Mutating a nanobody against the transcriptional regulator MntR

The target, MntR: MKKLSPSLEDYLETIHILEQQGPVHVTDIANELGLSKPSVNRAVKTLAQDGLCDHEPYGTIRLTEEGSHIASEVLFRHVTIKGFLIQQLGISEKVAEEDACRMEHVVSAETMEKLIAYIKKSQDQ

The starting nanobody, numbered sequentially along its chain: QLQLVETGGGLVKPGGSLRLSCVVSGFTIIKYWMAWVRQAPGKELEWVSDILVVGQITYYADSVKGRFTISTDNAKNTLYLQMSSLKPEDTAVYYCARTYIRGGLEFSYWGQGTQVTVSS

Structure prediction before any mutation:
């Protein structure tokens, strides 16, 4: 099973979030990530070749069902890890955001499951 | 500029139903835990329900479990609370909030609230 690079997962996550608010173009992604349009175009091409997004009419970029699923899983890990760092460890929001952005790409499903269980147990106290 | 606007409160008889809405602007709810909390007159703030939006994972306070349903419409960036079988003890100002984790009263933003009154 092919694992995406952390940078490609960031693209999927970003496109997924932007799609919630309307049609997505290369410029929107570039602005959000602080990257050049050529860099974004290369990433989108790679994602399209992997069946994770499509170019739609008028330059709109849309995630496929598979692309959306992967993006949702990455975002889920981000939000859960950030919440743990802030709530359970008292990490500042800025540091927790930065750390969660890195950790979200590497944490296994088993670790996430146990982390969620731990968080639930703490809140029930 | 971040804004959460609650609507849908009102006066209802015991056993009735209401649906609260929270329209969010300035951030995308899919990135966060979202919560409903309430404050009855002269009482402390009480957590009601929350949702991890991206995973649609929901939790409820024991006092509302089975009667209230939290949900979202992500395309409208809107959070909902469907309340049924309402009781006089549900009378409160209801707030939606962005929070870090389930079940907490520690939240980064909240709205101005909407009044729910359950009375004969």
């Amino acid at each position: 099973m092919k694992k995406l690079s952390p940078s490609l997962e960031d693209y999927l996550e970003t496109i997924h979030i932007l799609e919630q608010q309307g049609p997505v173009h290369v410029t929107d992604i570039a602005n959000e990530l602080g990257l050049s349009k050529p860099s974004v175009n290369r990433a989108v091409k790679t994602l399209a070749q992997d069946g994770l997004c499509d170019h739609e009419p008028y330059g709109t970029i849309r995630l496929t069902e598979e692309g959306s699923h992967i993006a949702s899983e990455v975002l889920f890990r981000h939000v859960t890890i950030k919440g743990f760092l802030i709530q359970q460890l008292g990490i500042s929001e800025k540091v927790a955001e930065e750390d969660a952005c890195r950790m979200e790409h590497v944490v296994s499903a088993e670790t996430m499951e146990k982390l969620i269980a731990y968080i639930k147990k703490s809140q029930d106290q | 500029q971040l804004q959460l606007v609650e609507t849908g409160g009102g006066l209802v008889k015991p056993g009735g139903s209401l649906r609260l809405s929270c329209v969010v602007s300035g951030f995308t709810i899919i990135k966060y835990w979202m919560a409903w909390v309430r404050q009855a007159p002269g009482k402390e703030l009480e957590w009601v329900s929350d949702i991890l939006v991206v995973g649609q994972i929901t939790y409820y306070a024991d006092s509302v479990k089975g009667r209230f349903t939290i949900s979202t419409d992500n395309a409208k960036n809107t959070l909902y609370l469907q309340m049924s079988s309402l009781k006089p003890e549900d009378t409160a100002v209801y707030y939606c909030a962005r929070t870090y984790i389930r079940g907490g009263l520690e939240f980064s933003y909240w709205g101005q609230g909407t009044q729910v009154t359950v009375s004969s």

Nothing was measured in a lab, so every structure and outcome here is a computed prediction.

In the first step, I57F/R98E/R102H went into the binder, and predicted affinity fell. Binder I57 had rested against target F76, R98 had grazed target E93, and R102 had lain along target Q123 while forming a salt bridge with D124. The variant could not be placed reliably. Removing two positive charges near acidic target residues may have hurt, but no single mutation could be blamed.

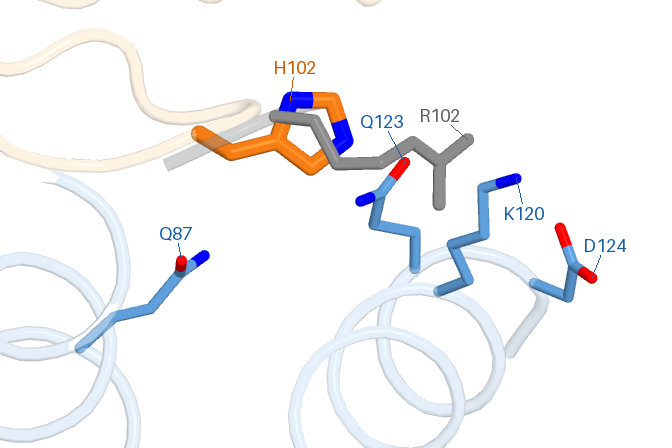
R102H near target Q87, K120, Q123 and D124, with the old side chain gray, the new one orange and target residues blue. The close-ups each come from a single predicted structure, whose polar contacts are dashed; a bond that most other predictions lack is treated as absent in the text.

With Y32R/I101T, the computed verdict was a large impairment. Binder Y32 had only brushed target V79, whereas I101 had packed against target Q87 and I119. No dependable binding geometry emerged. Threonine offers less nonpolar surface than isoleucine, although the new charge at position 32 could also have been responsible.

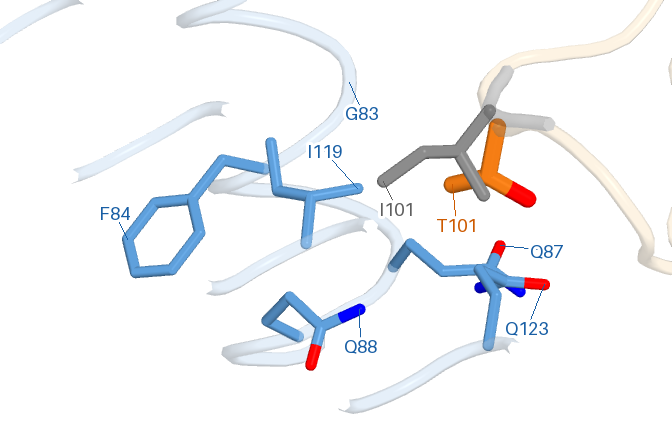
I101T, laid onto the earlier design's pose, near target G83, F84, Q87 and I119.

Modelling suggested that I30L left recognition about the same. In CDR1, the isoleucine had touched target H16, Q20 and L75. Leucine kept the latter two and traded H16 for I17, while binder T28 lost its own contact with I17. The two similarly sized hydrophobic side chains seemed interchangeable, and the starting design remained the reference, the best so far.

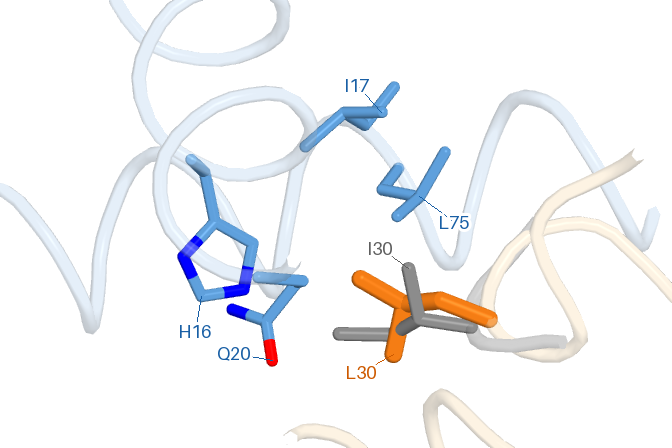
I30L beside target H16, I17, Q20 and L75.

Predicted binding for L52N/I57L, both in CDR2, was better than that of the reference. Binder L52 had packed against target F76 and V79. Asparagine kept F76, gave up V79 and added a hydrogen bond to target T80. Position 57 stayed against F76, and binder T28 lost target I17. An amide pairing with the threonine was a plausible source of the gain, though the mutations were not separated here. Both were carried forward.

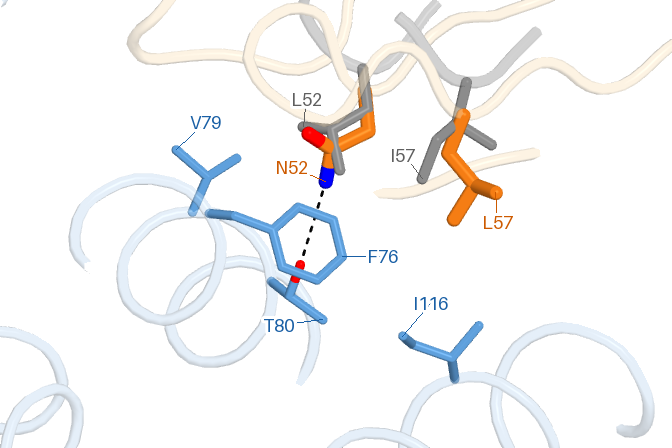
L52N/I57L beside target F76, V79, T80 and I116.

Introducing R102L gave tighter predicted binding. In the updated reference, this CDR3 arginine lay against target I119 and Q123 without its earlier salt bridge, and leucine kept both contacts. Perhaps a nonpolar side chain served well where the charge had no partner, but the unchanged contacts did not settle it. L102 joined the reference.

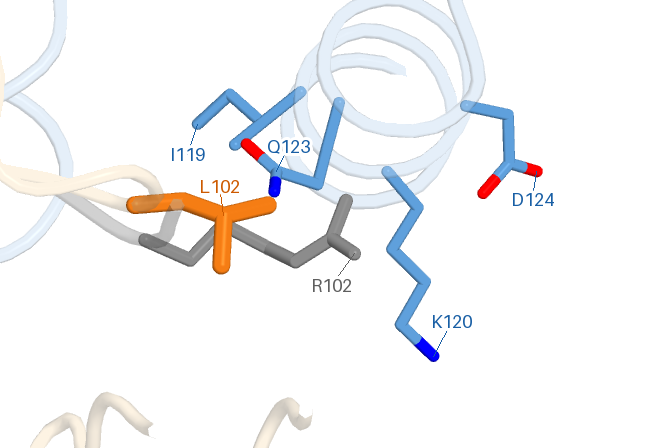
R102L near target I119, K120, Q123 and D124.

When K31D was put into CDR1, predicted affinity fell sharply. The lysine had lain against target I17, and the variant had no reliable placement. Lysine's long hydrocarbon stem can cover an isoleucine, whereas aspartate is short and holds the opposite charge close to the backbone. Either difference could have mattered.

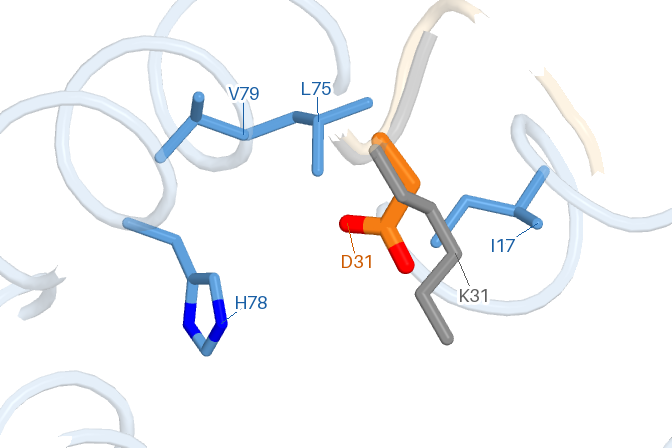
K31D near target I17, L75, H78 and V79.

For G103L, the modelled verdict was impairment. The CDR3 glycine had scarcely reached target Q123. Leucine packed against it, but binder Y100 lost its contact with target E93. Glycine allows backbone shapes that other residues resist, so the new contact may have come at the cost of distorting the loop.

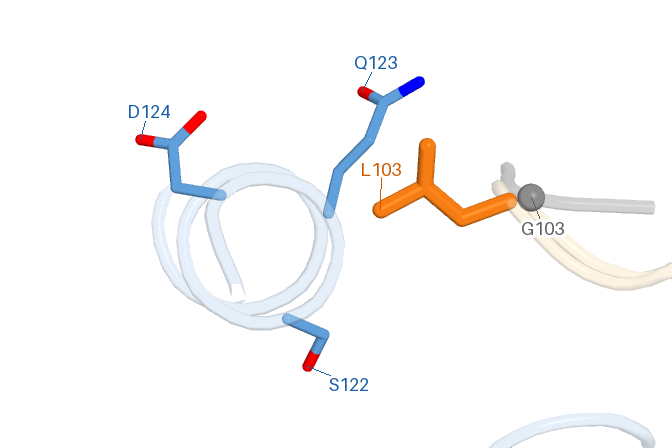
G103L beside target S122, Q123 and D124.

The prediction for Y59F was that recognition hardly changed. Both rings rested against target K120 from CDR2, which suggested that the tyrosine hydroxyl contributed little in this arrangement. The reference kept Y59.

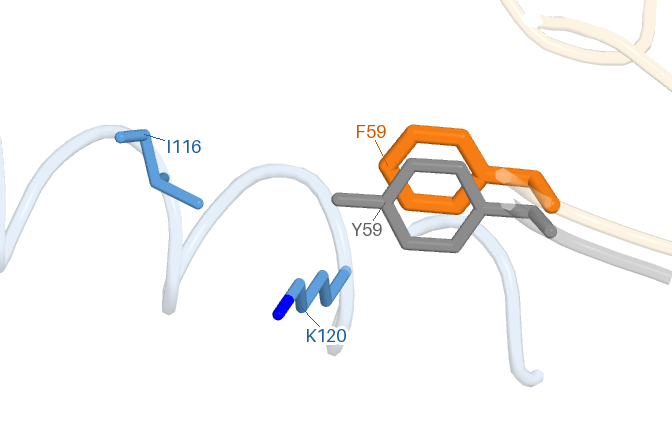
Y59F near target I116 and K120.

I101W was expected to bind better than the reference. The CDR3 isoleucine had touched target G83 and Q87. Tryptophan kept both and also reached T80, F84, Q88, Y118 and I119, spanning two helical stretches of the target. Binder W33 and Y59 gained contacts with target I119, and Y60 gained a backbone hydrogen bond to target Q123. The broad indole ring apparently filled space that isoleucine had left open and helped seat the neighbouring loops. W101 was carried forward.

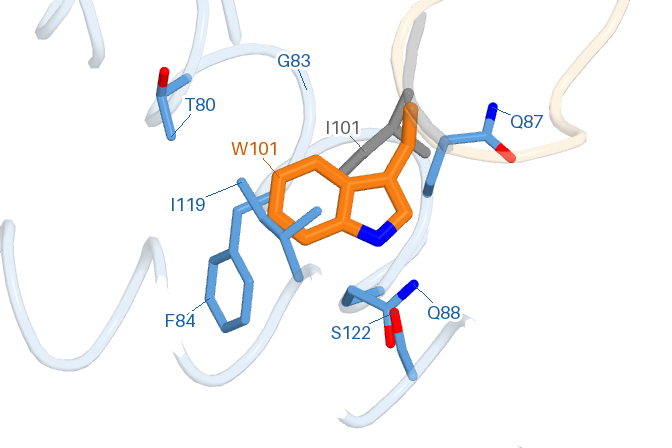
I101W among target T80, G83, F84, Q87, Q88 and I119.

Introducing Y59R/Y109L gave much looser predicted binding. Binder Y59 had contacted target I119 and Q123, and arginine retained only Q123. Position 109 in CDR3 had no lasting target contact with either side chain. Elsewhere, binder L57 lost target F76 and binder L102 lost target Q123. These scattered losses suggested a shift in how the binder sat, which either mutation might have caused.

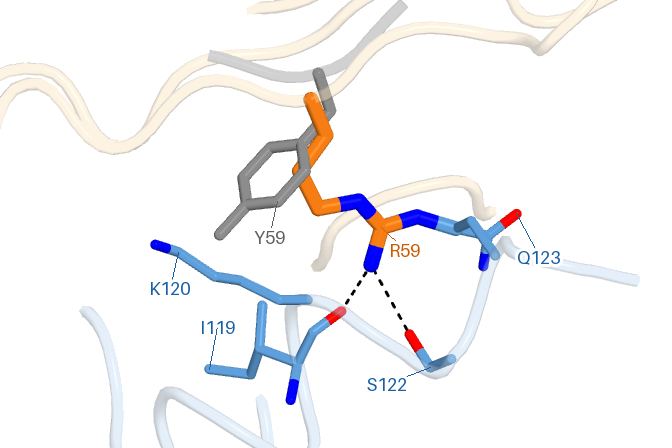
Y59R near target I119, K120, S122 and Q123.

When V54Y/G55Q went into CDR2, computed affinity dropped steeply. Binder V54 had nestled against target S72, L75 and F76, with G55 just skimming F76. The variant could not be positioned with confidence. Both replacements were larger, so crowding against this helix was a reasonable explanation.

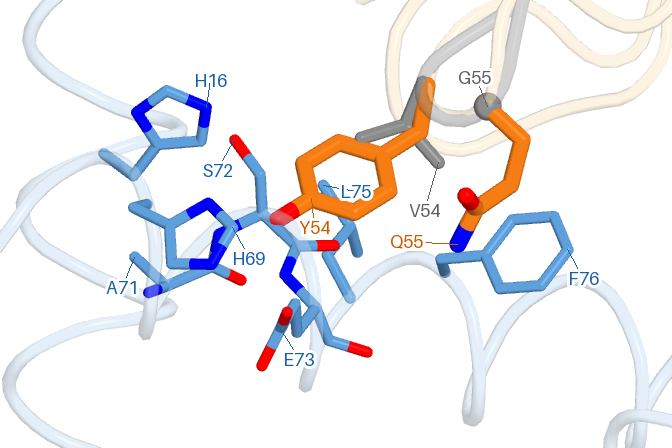
V54Y/G55Q, laid onto the earlier design's pose, near target S72, L75 and F76.

With L57Y, the predicted result was impaired binding. Tyrosine kept the leucine's contact with target F76 and added target I116, but binder W101 lost target T80 and Y118. The larger ring may have nudged the tryptophan out of its best fit, costing more than the local gain was worth.

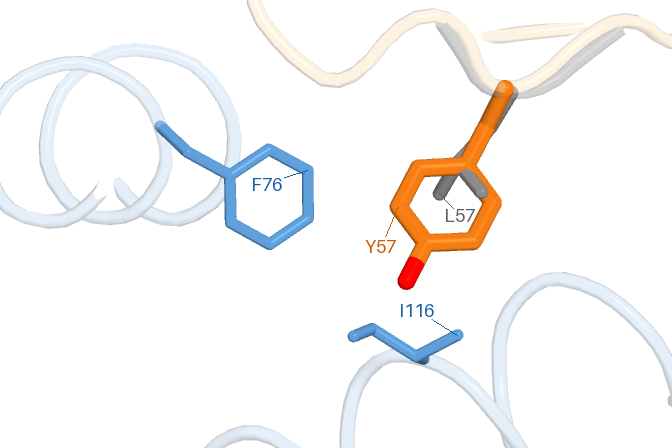
L57Y beside target F76 and I116.

Modelling suggested that I30L, tried on the current reference, had essentially no effect on recognition. Both side chains touched target I17, Q20 and L75, while binder T28 lost target Q20. The position again seemed indifferent to where the side chain branched, and the reference kept I30.

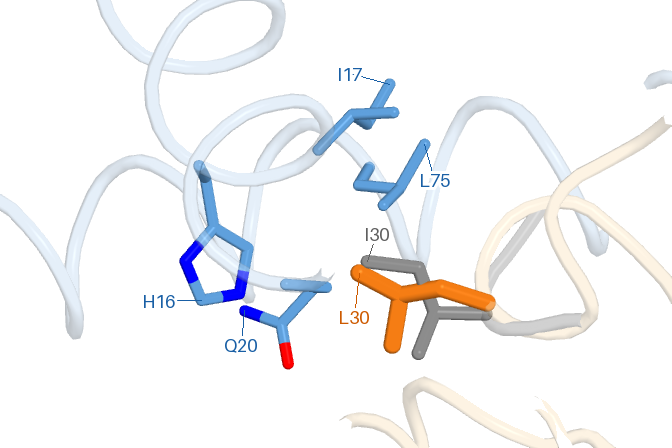
I30L near target H16, I17, Q20 and L75.

Predicted binding for N52L/W101I/L102R was far worse than that of the reference. Binder position 52 regained target V79 but lost its hydrogen bond to T80, position 101 kept only target Q87, and position 102 kept only target Q123. The supporting contacts that binder W33, Y59 and Y60 had gained alongside tryptophan also disappeared. This variant was the starting sequence plus I57L, so that mutation alone could not account for the progress made.

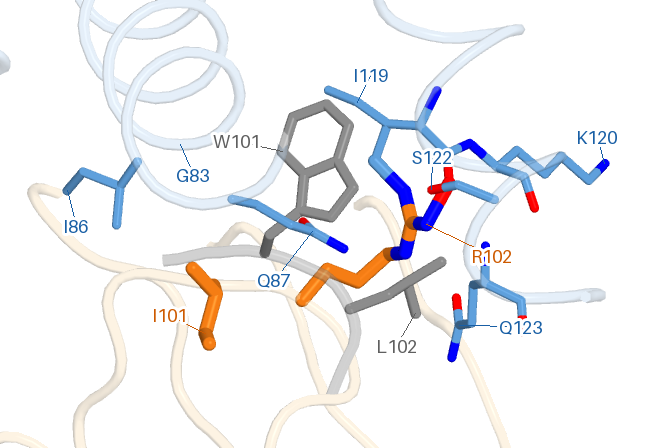
W101I and L102R near target G83, Q87, I119 and Q123.

Introducing Y32V/V54L loosened modelled binding greatly. Binder Y32 had made only glancing contact with target V79, while V54 had fitted against target S72, L75 and F76. No trustworthy arrangement was found for the variant. Leucine may have been too long for that spot, or the ring at position 32 may have supported the binder's own loops. Neither position was changed alone.

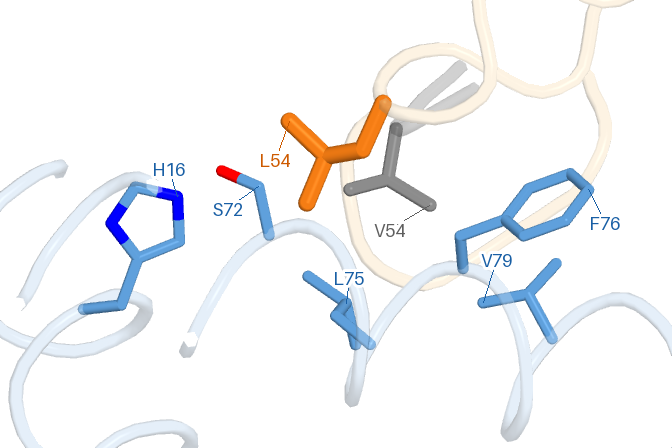
V54L near target S72, L75, F76 and V79.

When G104S was put into CDR3, predicted affinity held. Glycine had made no consistent target contact, and serine formed a hydrogen bond to target Q87. Such a bond must compete with water, which may explain why it brought no clear benefit. The reference kept G104.

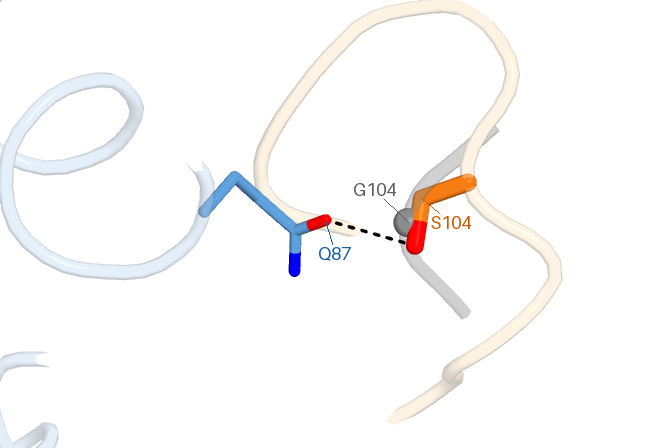
G104S beside target Q87.

For W101F, the computed verdict was impairment. Phenylalanine retained target G83, Q87 and I119 but lost T80, F84, Q88 and Y118. Binder W33 and Y59 also came away from target I119, and Y60 lost its backbone hydrogen bond to target Q123. Being aromatic was apparently not enough, as the site seemed to reward the full reach of tryptophan's two rings.

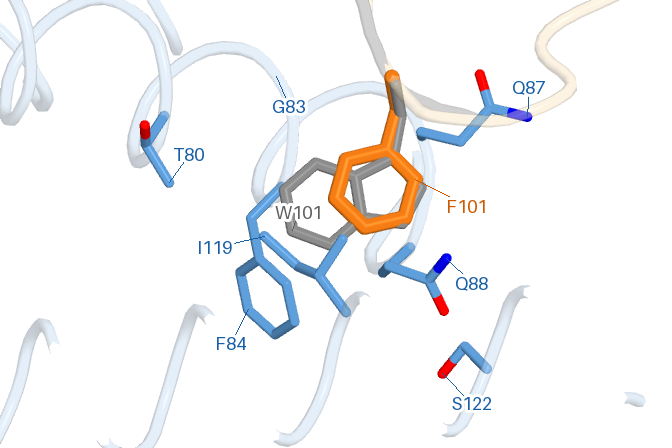
W101F among target T80, G83, F84, Q87, Q88 and I119.

Modelling suggested that T28S/I30L/L102R enhanced recognition. In CDR1, position 28 left target Q20 and only grazed I17, while position 30 kept target Q20 but lost I17 and L75. In CDR3, arginine preserved the leucine's packing against target I119 and Q123 and added hydrogen bonds to the backbone of target I119 and K120. Binder Y59 and Y60 lost their contacts with target Q123. The new hydrogen bonds may have outweighed these losses, and arginine had lacked them when leucine outperformed it earlier. Still, none of the mutations could be credited individually, and all three were carried forward.

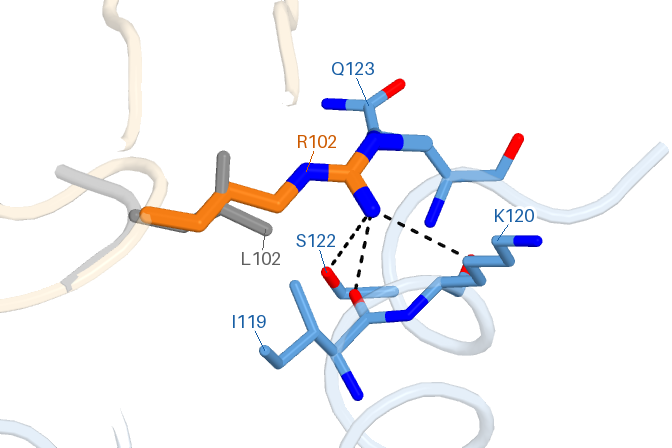
L102R near target I119, K120, S122 and Q123.

That design was the best overall, with a confidently modelled interface and far better predicted binding than the start. It carried T28S/I30L/L52N/I57L/I101W, with position 102 back at its original arginine.

The final nanobody: QLQLVETGGGLVKPGGSLRLSCVVSGFSILKYWMAWVRQAPGKELEWVSDINVVGQLTYYADSVKGRFTISTDNAKNTLYLQMSSLKPEDTAVYYCARTYWRGGLEFSYWGQGTQVTVSS

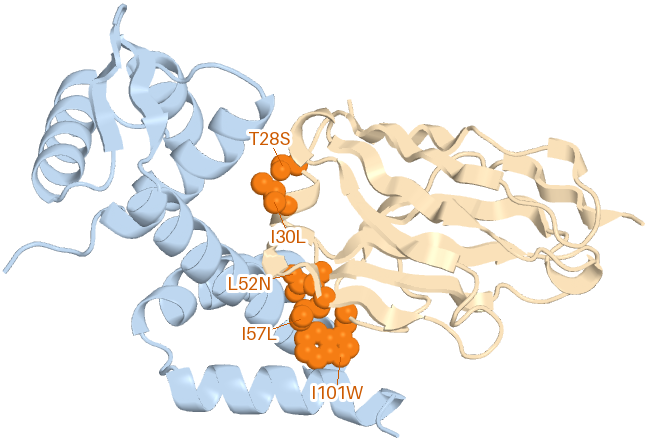
The whole final complex, with the target pale blue, the binder pale orange and side chains that differ from the start as orange spheres.

Against this largely helical face of MntR, the predictions most clearly favored tryptophan at binder position 101. It bridged the target's T80 to Q88 stretch and its Y118 and I119, and it outperformed both isoleucine and phenylalanine. Around it in the final design, binder W33 and Y59 covered target I119, Y100 packed against target I86 and Q87 and hydrogen bonded to E93, and R98 formed a salt bridge with that same glutamate. At binder position 102, leucine was preferred when arginine only packed, but the best design had an arginine that also bonded to the target backbone.

In CDR2, the predictions favored modestly sized side chains around target F76: valine at 54, leucine at 57 and an asparagine at 52 that could hydrogen bond to target T80. In CDR1, they favored keeping K31 against target I17 and accepted either isoleucine or leucine at 30.

They argued against aspartate at binder position 31, tyrosine at 57 and leucine in place of G103. Less directly, because the mutations came in combinations, they also disfavored enlarging binder V54 or G55, replacing Y32, putting arginine at 59 and reversing the charge of R98. An extra local contact did not improve predicted binding when it came with lost contacts at binder Y100 or W101.